Mutating a nanobody against a bacterial ABC transporter ATP-binding protein

Target sequence: MQDIVMHALCKSFGEKSVLRNVSGTLAAGCITGLMAPSGAGKTTLLRILMGLEQADSGRIDGLDGLRLSAVFQEDRLCDQLDGVSNLRLVTPSLSRAEVRNALEAVGLADCIGQPTRELSGGQRRRVAILRGLLADYDLLILDEPFKGLDRETKQLVIEDTQRRCMGKTVLLVTHDPTELDALGVTELLTGLE

Starting nanobody, numbered sequentially along the chain: EVQLVESGGGLVQPGGSLRLSCAASGRPPSIIAMGWFRQAPGQEREFVALIYFDGTDPDYSDSAKGRFTISRDNAKNTVYLQMNSLKPEDTGVYFCAAFLIIFPAEEYWGQGTQVTVSS

The two are predicted to dock like this:
């Protein structure tokens, strides 16, 4: 796994300039933080990294052929499946028991077996986070993953996230510096307005 | 877009058997699982069975275990639900679903096939 290096990325939609010479590095095996102000630039950057959007100019080195996993601001679960089945979609190497244990570790033991459409927002959020963390990936993108979780639940999920992200290449987008501190993030991506 | 077409429903006596089929067509980017759900009048859809395309062993609801078997034709995006020892409580519309994990996750649903278990 090599570093992912962005070189002067630019992107506009019509007359609206969204990315202006954005450069930076996602260091391999590290969590890199991005503290973006409210605005459209972070989403566009993330979509370019995921191959869902093309930059107008610039380039990205080290991204070709990578397996991606992502946790979006919306949960984006398969609503008719329970948490175990949602996770098993992306975890072929894990047993049912291992998937169940992961759900229990983030406080979801009591809702195993319920379709995710019946879960609270915070419960669905935790399933979505775990789905991203447990997938086989080379790059994980976490887009404000902990937003909306209460303090005690957030602490539990961040601790689980830290353990699962050890040695992984991760981009964490957050506006909360305490999340960066709790995850031990020392690398920051700058350059977004 | 994925299109799902169910077939094989019908009227059957208690203790009987039916085999449902679901064919996926169109240009799906990648289906990773397909499953069966059922809905009795006035009820929510309930899970019946799910088969994973990577070879992970299938999942069944408690009511389906031991009586129903989900299987897949490896050469086609077609799944089957073999339903044995049918009971009146199995009556309902059976829907096929296909699940994709792309950005974002997507579910596709068929129109359903009626299964009626009665004397």
């Amino acid at each position: 796994m090599q570093d992912i290096v962005m070189h002067a990325l630019c992107k506009s939609f019509g007359e609206k300039s969204v990315l202006r010479n954005v450069s930076g590095t996602l260091a391999a095996g590290c969590i890199t933080g991005l503290m973006a102000p409210s605005g459209a630039g972070k989403t566009t950057l993330l979509r370019i990294l995921m191959g869902l959007e093309q930059a107008d100019s610039g380039r990205i080195d080290g991204l070709d052929g990578l397996r991606l996993s992502a946790v979006f601001q919306e949960d984006r679960l398969c609503d008719q499946l329970d948490g175990v089945s949602n996770l098993r979609l992306v975890t072929p190497s894990l047993s049912r028991a291992e998937v169940r244990n992961a759900l229990e570790a983030v406080g979801l033991a009591d809702c195993i077996g319920q379709p995710t459409r019946e879960l609270s927002g915070g419960q669905r959020r935790r399933v979505a986070i775990l789905r991203g963390l447990l997938a086989d990936y080379d790059l994980l993108i976490l887009d404000e993953p902990f937003k909306g979780l209460d303090r005690e639940t957030k602490q539990l999920v961040i601790e689980d996230t830290q353990r699962r992200c050890m040695g992984k290449t991760v981009l964490l987008v957050t506006h909360d510096p305490t999340e960066l501190d709790a995850l031990g993030v020392t690398e920051l991506l700058t350059g977004l307005e | 877009e994925v299109q799902l077409v169910e077939s094989g429903g019908g009227l059957v006596q208690p203790g009987g058997s039916l085999r449902l089929s679901c064919a996926a067509s169109g240009r799906p980017p990648s289906i990773i699982a397909m499953g069966w759900f059922r809905q009795a009048p006035g009820q929510e859809r309930e899970f019946v069975a799910l088969i994973y395309f990577d070879g992970t062993d299938p999942d069944y609801s408690d009511s389906a275990k031991g009586r129903f078997t989900i299987s897949r034709d490896n050469a086609k995006n077609t799944v089957y639900l073999q339903m044995n020892s049918l009971k009146p409580e199995d009556t309902g519309v059976y829907f096929c679903a296909a699940f994709l994990i792309i950005f974002p996750a997507e579910e596709y649903w068929g129109q359903g096939t009626q299964v009626t278990v009665s004397s």

All structures and outcomes here are computational predictions about the binding interface, and none has been measured.

1. The first round combines L50F, D54E and P58I in CDR2 with E107F in CDR3. On the target, Leu50 touches Leu81, Asp54 touches Pro92, the Pro58 backbone hydrogen-bonds to Arg96, and Glu107 rests on Cys78 while bonding to the Asp79 backbone. The set is predicted to be damaging and is dropped. Phe50 shifts to target Leu89, Glu54 only grazes Pro92, and Ile58 makes no lasting contact. Phe107 reaches target Cys78, Leu81 and Leu89 but may displace binder Phe99, which loses Cys78 and Leu81. Lost hydrogen bonds could also contribute.

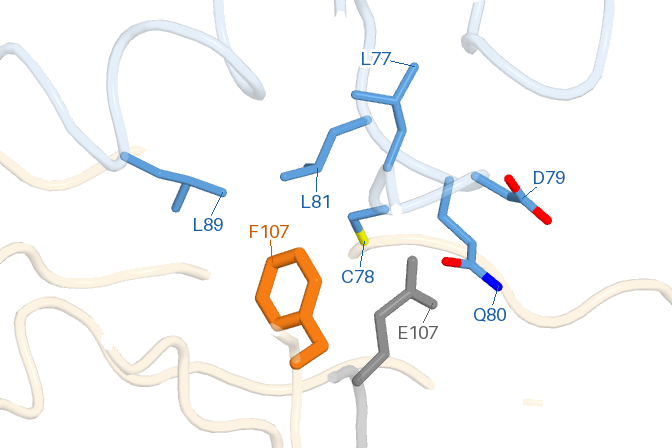
E107F is shown near target Cys78, Asp79, Leu81 and Leu89, with the old side chain gray, the new one orange and target residues blue. Dashes in these pictures mark polar contacts in a single prediction; the text follows the consensus of the predictions, so the two can differ.

2. Next come P29S in CDR1 and A105L in CDR3. Pro29 has no steady partner, and Ala105 only brushes target Arg76, Cys78 and Arg131. The modelled interaction gets stronger, and both mutations enter the working design. Ser29 remains free, while Leu105 packs against target Cys78 as binder Glu107 loses its contacts. Leucine's greater nonpolar reach is the likelier cause, though the pair is not separated.

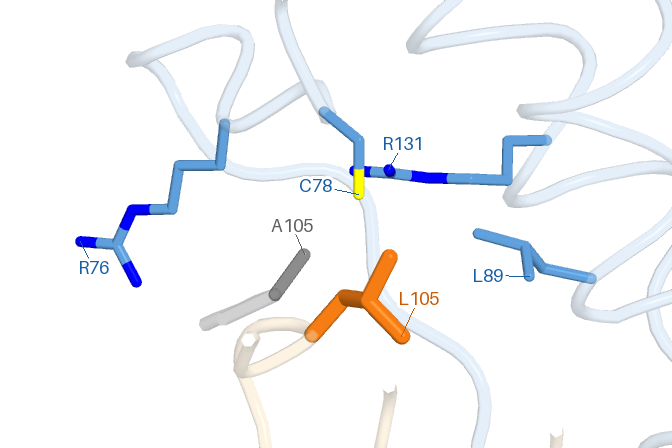
A105L is shown with target Arg76, Cys78, Leu89 and Arg131.

3. Y52E replaces a CDR2 tyrosine that lies against target Arg88 and Leu89 and hydrogen-bonds to Arg88. This is computed to be strongly unfavorable, so tyrosine stays. Glu52 hardly reaches target Arg88 or Pro92. An acid near an arginine looks attractive, but no salt bridge forms, and the ring's broad packing surface is probably what is missed.

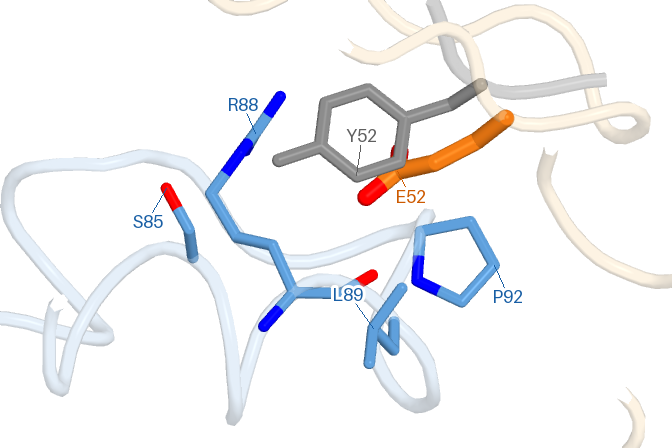
Y52E is shown with target Ser85, Arg88, Leu89 and Pro92.

4. L50Y and P104R alter a leucine touching target Leu81 and a CDR3 proline touching target Phe72 and Arg76. The modelled interaction gets weaker, and neither is kept. Tyr50 adds contacts with target Ser85 and Leu89, including a hydrogen bond to the Ser85 backbone, but binder Ile32 and Tyr52 lose Leu89. Arg104 forms a salt bridge with target Glu74 while sitting close to the positive Arg76. Crowding or charge repulsion may outweigh the gains.

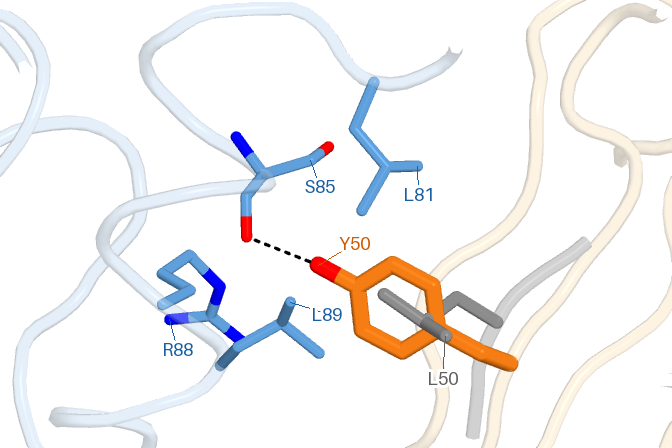
L50Y is shown with target Leu81, Ser85, Arg88 and Leu89.

5. D59W changes a CDR2 aspartate that forms salt bridges with target Arg88 and Arg96. The mutation is predicted to be severely damaging and is discarded. Trp59 packs on target Ser85 and Arg96 but cannot balance the arginines' charge, and binder Tyr52 and Asp57 lose their hydrogen bonds to Arg88. The carboxylate appears to organize this whole patch.

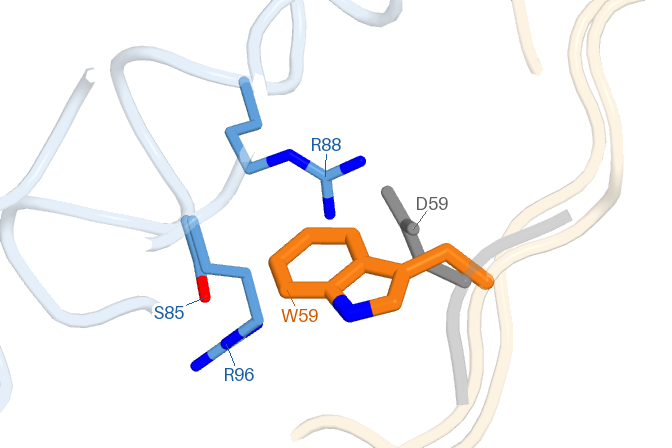
D59W is shown with target Ser85, Arg88 and Arg96, with the old binder laid onto the new pose.

6. P104T changes the proline resting on target Phe72 and Arg76. It is computed to be favorable and joins the working design. Thr104 keeps both contacts and hydrogen-bonds to target Arg131, while binder Phe103 gains target Met50 and Leu52, and Leu105 gains Leu89. A small, uncharged polar residue seems to suit these arginines, and removing proline may let the loop settle.

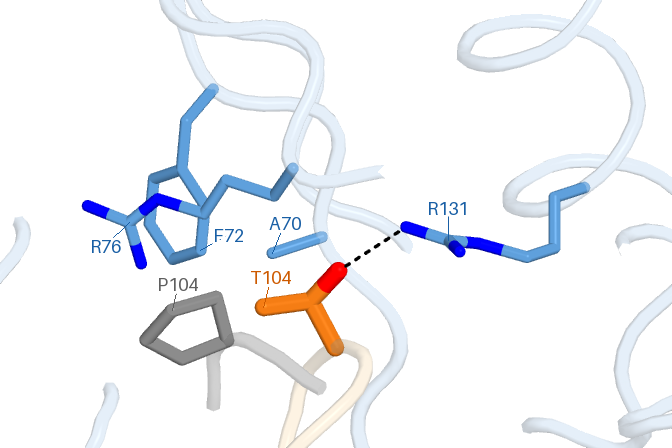
P104T is shown with target Ala70, Phe72, Arg76 and Arg131.

7. D57S affects a CDR2 residue whose backbone hydrogen-bonds to target Arg88. It is predicted to be tolerated, with no clear gain, so the working design stands. Ser57 only skims Arg88, while binder Thr56 picks up packing and a hydrogen bond at target Pro92, perhaps in compensation. Unlike Asp59, this aspartate has no salt bridge to lose at this stage.

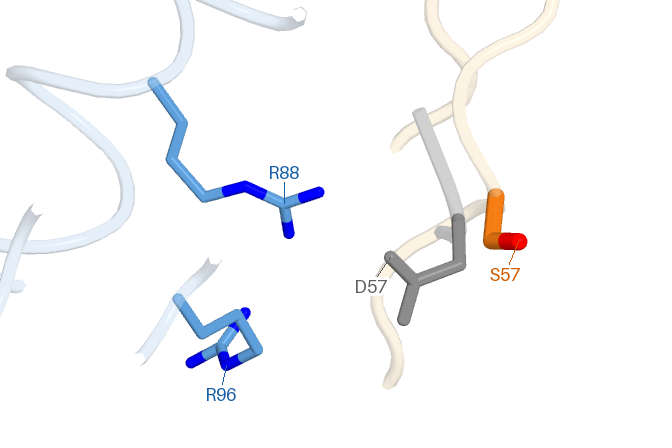
D57S is shown with target Arg88 and Arg96.

8. Y52V is paired with F99Y. Tyr52 engages target Arg88 and Leu89, while Phe99 in CDR3 packs on target Cys78 and Leu89. The modelled interaction gets much weaker, and the pair is dropped. Val52 scarcely reaches the tyrosine's partners, whereas Tyr99 keeps its contacts and adds target Leu81. Round 3 points toward the loss of Tyr52, although a hydroxyl in the nonpolar surroundings of position 99 could also cost something.

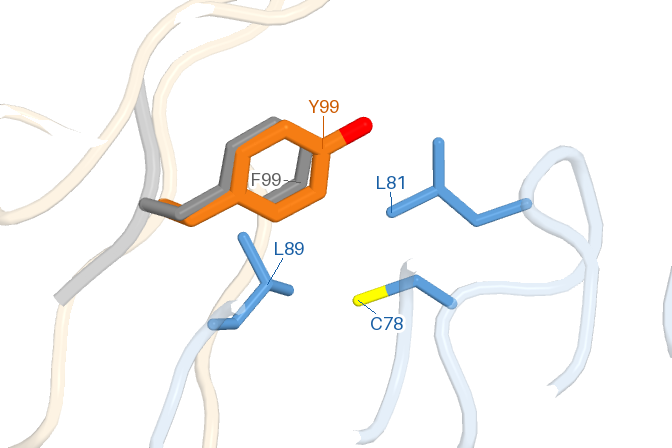
F99Y is shown with target Cys78, Leu81 and Leu89.

9. This round tries I32V and Y52R. Ile32 in CDR1 touches target Leu89, as does Tyr52, which also holds Arg88. The pair is computed to be neutral and is not carried forward. Val32 nearly loses Leu89. Arg52 packs on target Arg88 despite their like charges and hydrogen-bonds to its backbone. Its length and flat tip may substitute for the ring as glutamate and valine cannot.

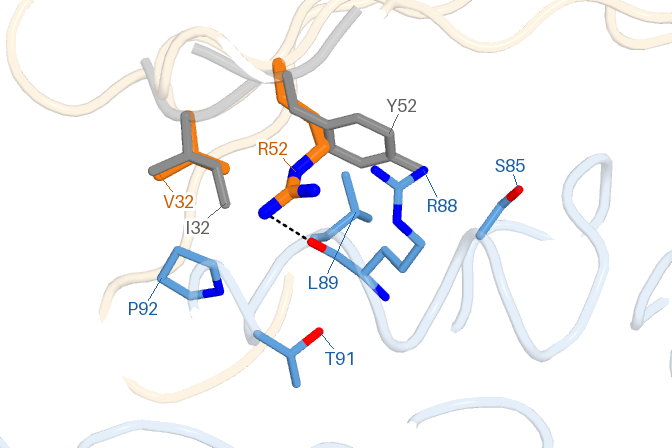
Y52R and I32V are shown with target Ser85, Arg88, Leu89 and Pro92.

10. D57L and I101T alter the aspartate whose backbone bonds to target Arg88 and a CDR3 isoleucine touching target Val90. Together they are predicted to be tolerated, leaving the working design unchanged. Leu57 makes only glancing contact with Arg88, and Thr101 has no steady partner. Binder Tyr52 and Thr56 gain packing on target Pro92, which may offset the losses.

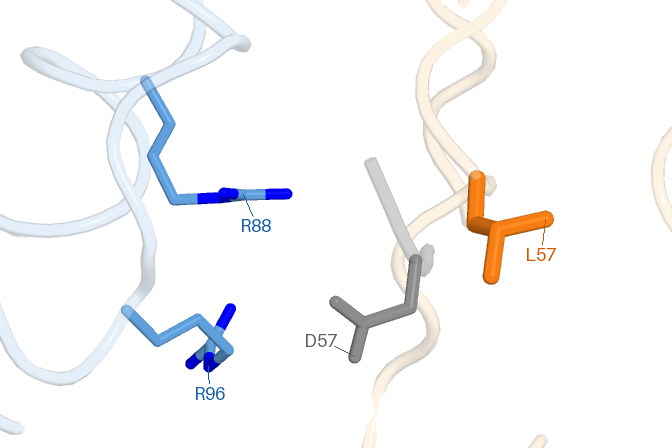
D57L is shown with target Arg88 and Arg96.

11. Y52D and D54L replace the tyrosine on target Arg88 and Leu89 and the aspartate on target Pro92. The combination is computed to be unfavorable and is set aside. Both new residues merely brush Pro92. As in round 3, an acid at binder position 52 forms no salt bridge, and the missing ring plausibly explains the decline.

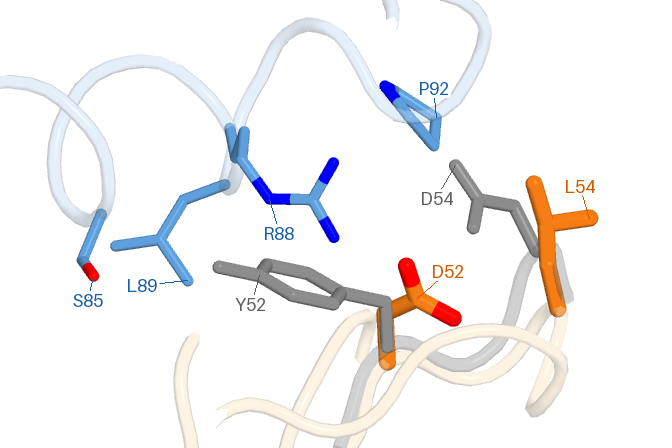
Y52D and D54L are shown with target Ser85, Arg88, Leu89 and Pro92.

12. I32N, D57S, P58T and I101V arrive together. Ile32 and Ile101 touch target Leu89 and Val90, respectively, while the backbones of Asp57 and Pro58 bond to target Arg88 and Arg96. The set is predicted to be advantageous and becomes the working design. Asn32 hydrogen-bonds to the target's Leu89 backbone, and Val101 packs on both Leu89 and Val90, while Ser57 and Thr58 touch the target only lightly. D57S was neutral alone, so the new bond and packing are plausible causes, but no single mutation can be credited.

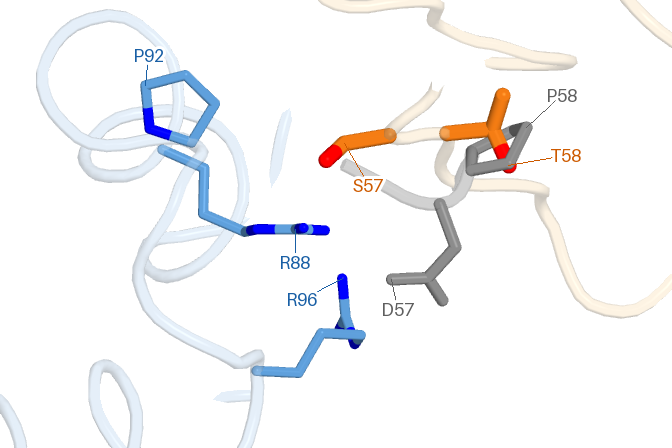
D57S and P58T are shown with target Arg88, Pro92 and Arg96.

13. T56G removes a CDR2 side chain with no steady target contact. The modelled interaction is essentially unchanged, and threonine stays. Gly56 also has no partner. Binder Ser57 gains a hydrogen bond to target Arg88 while Asp54 loses Pro92, which may be an even trade.

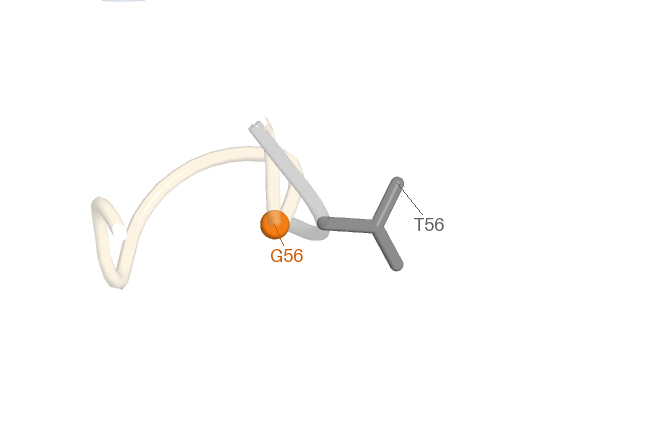
T56G is shown with no target residue close enough to draw.

14. N32L and T104P change the asparagine bonded to the target's Leu89 backbone and a threonine that now only grazes target Arg76. The pair is predicted to be highly damaging and is rejected. Leu32 cannot make that side-chain bond and hardly touches Leu89, while Pro104 just skims target Phe72. Farther away, binder Glu44 loses its salt bridge to target Arg117, and Asp59 its bond to Ser85. Both mutations may matter, since round 6 already favors threonine over proline.

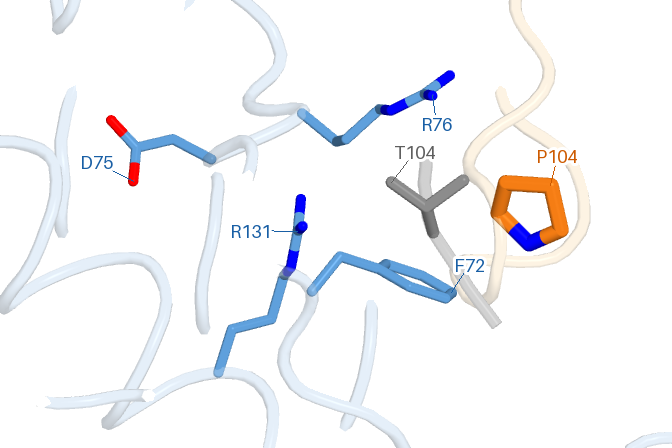
T104P is shown with target Phe72, Asp75, Arg76 and Arg131.

15. Y52N and T58E in CDR2 accompany I102K and F103M in CDR3. On the target, Tyr52 covers Arg88, Leu89 and Pro92, Thr58 brushes Arg88, Ile102 brushes Leu68, and Phe103 packs on Met50, Leu52, Leu68 and Ala70. The modelled interaction gets weaker, so none is kept. Asn52 makes only faint contact, Glu58 has no steady partner, and Lys102 stays peripheral. Met103 retains target Met50 and Leu68 but loses Leu52 and Ala70. The removal of the aromatic rings is the likeliest cost.

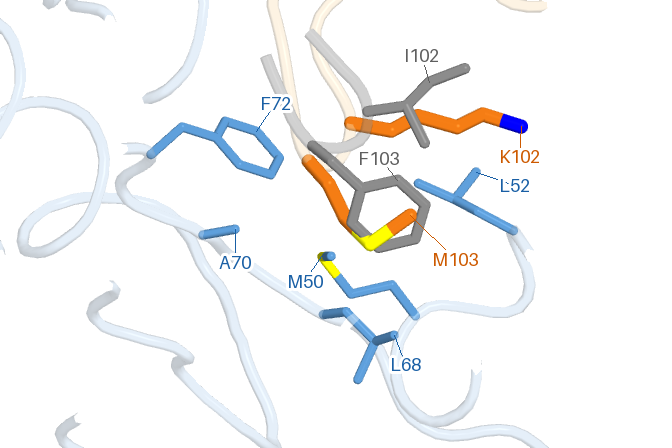
F103M and I102K are shown with target Met50, Leu52, Leu68, Ala70 and Phe72.

The best design is that of round 12, carrying P29S, I32N, D57S, P58T, I101V, P104T and A105L. Its interface is confidently modelled and is predicted to be far better than the starting one.

Final sequence: EVQLVESGGGLVQPGGSLRLSCAASGRPSSINAMGWFRQAPGQEREFVALIYFDGTSTDYSDSAKGRFTISRDNAKNTVYLQMNSLKPEDTGVYFCAAFLVIFTLEEYWGQGTQVTVSS

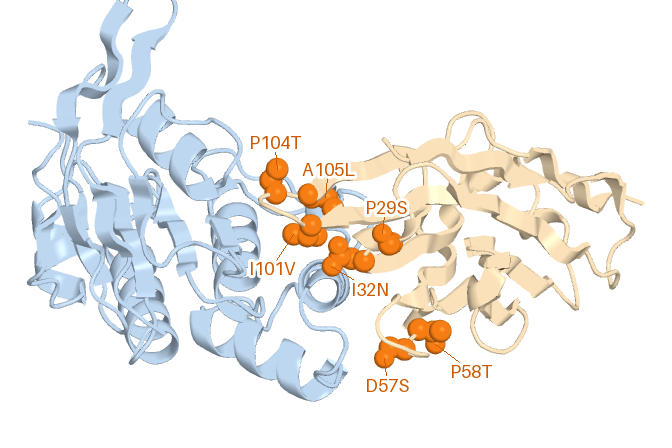
The final complex shows the target in pale blue and the binder in pale orange, with side chains that differ from the start as orange spheres.

The predictions favor an acid at binder position 59, facing target Arg88 and Arg96, and a large side chain at 52 that can lie against Arg88. Tyrosine serves there, and arginine appears tolerated. They also favor nonpolar packing by binder Phe99, Val101 and Leu105 across target Cys78, Leu89 and Val90, and by Phe103 on the patch around Met50 and Leu68, although these positions are never varied alone. Small polar residues seem to suit binder positions 32 and 104, with asparagine bonding to the target's Leu89 backbone and threonine beside its Arg76. The unchanged framework contributes Phe37, Phe47 and Trp109 around target Gln80 and Leu81, and Glu44 and Arg45 at target Arg117.

Binder positions 56 and 57 look permissive. The predictions argue against trading the charge at 59 for bulk, placing short or acidic residues at 52, and restoring proline at 104. Less certainly, they disfavor aromatic rings at 50 and a positive charge at 104, both seen only alongside other mutations.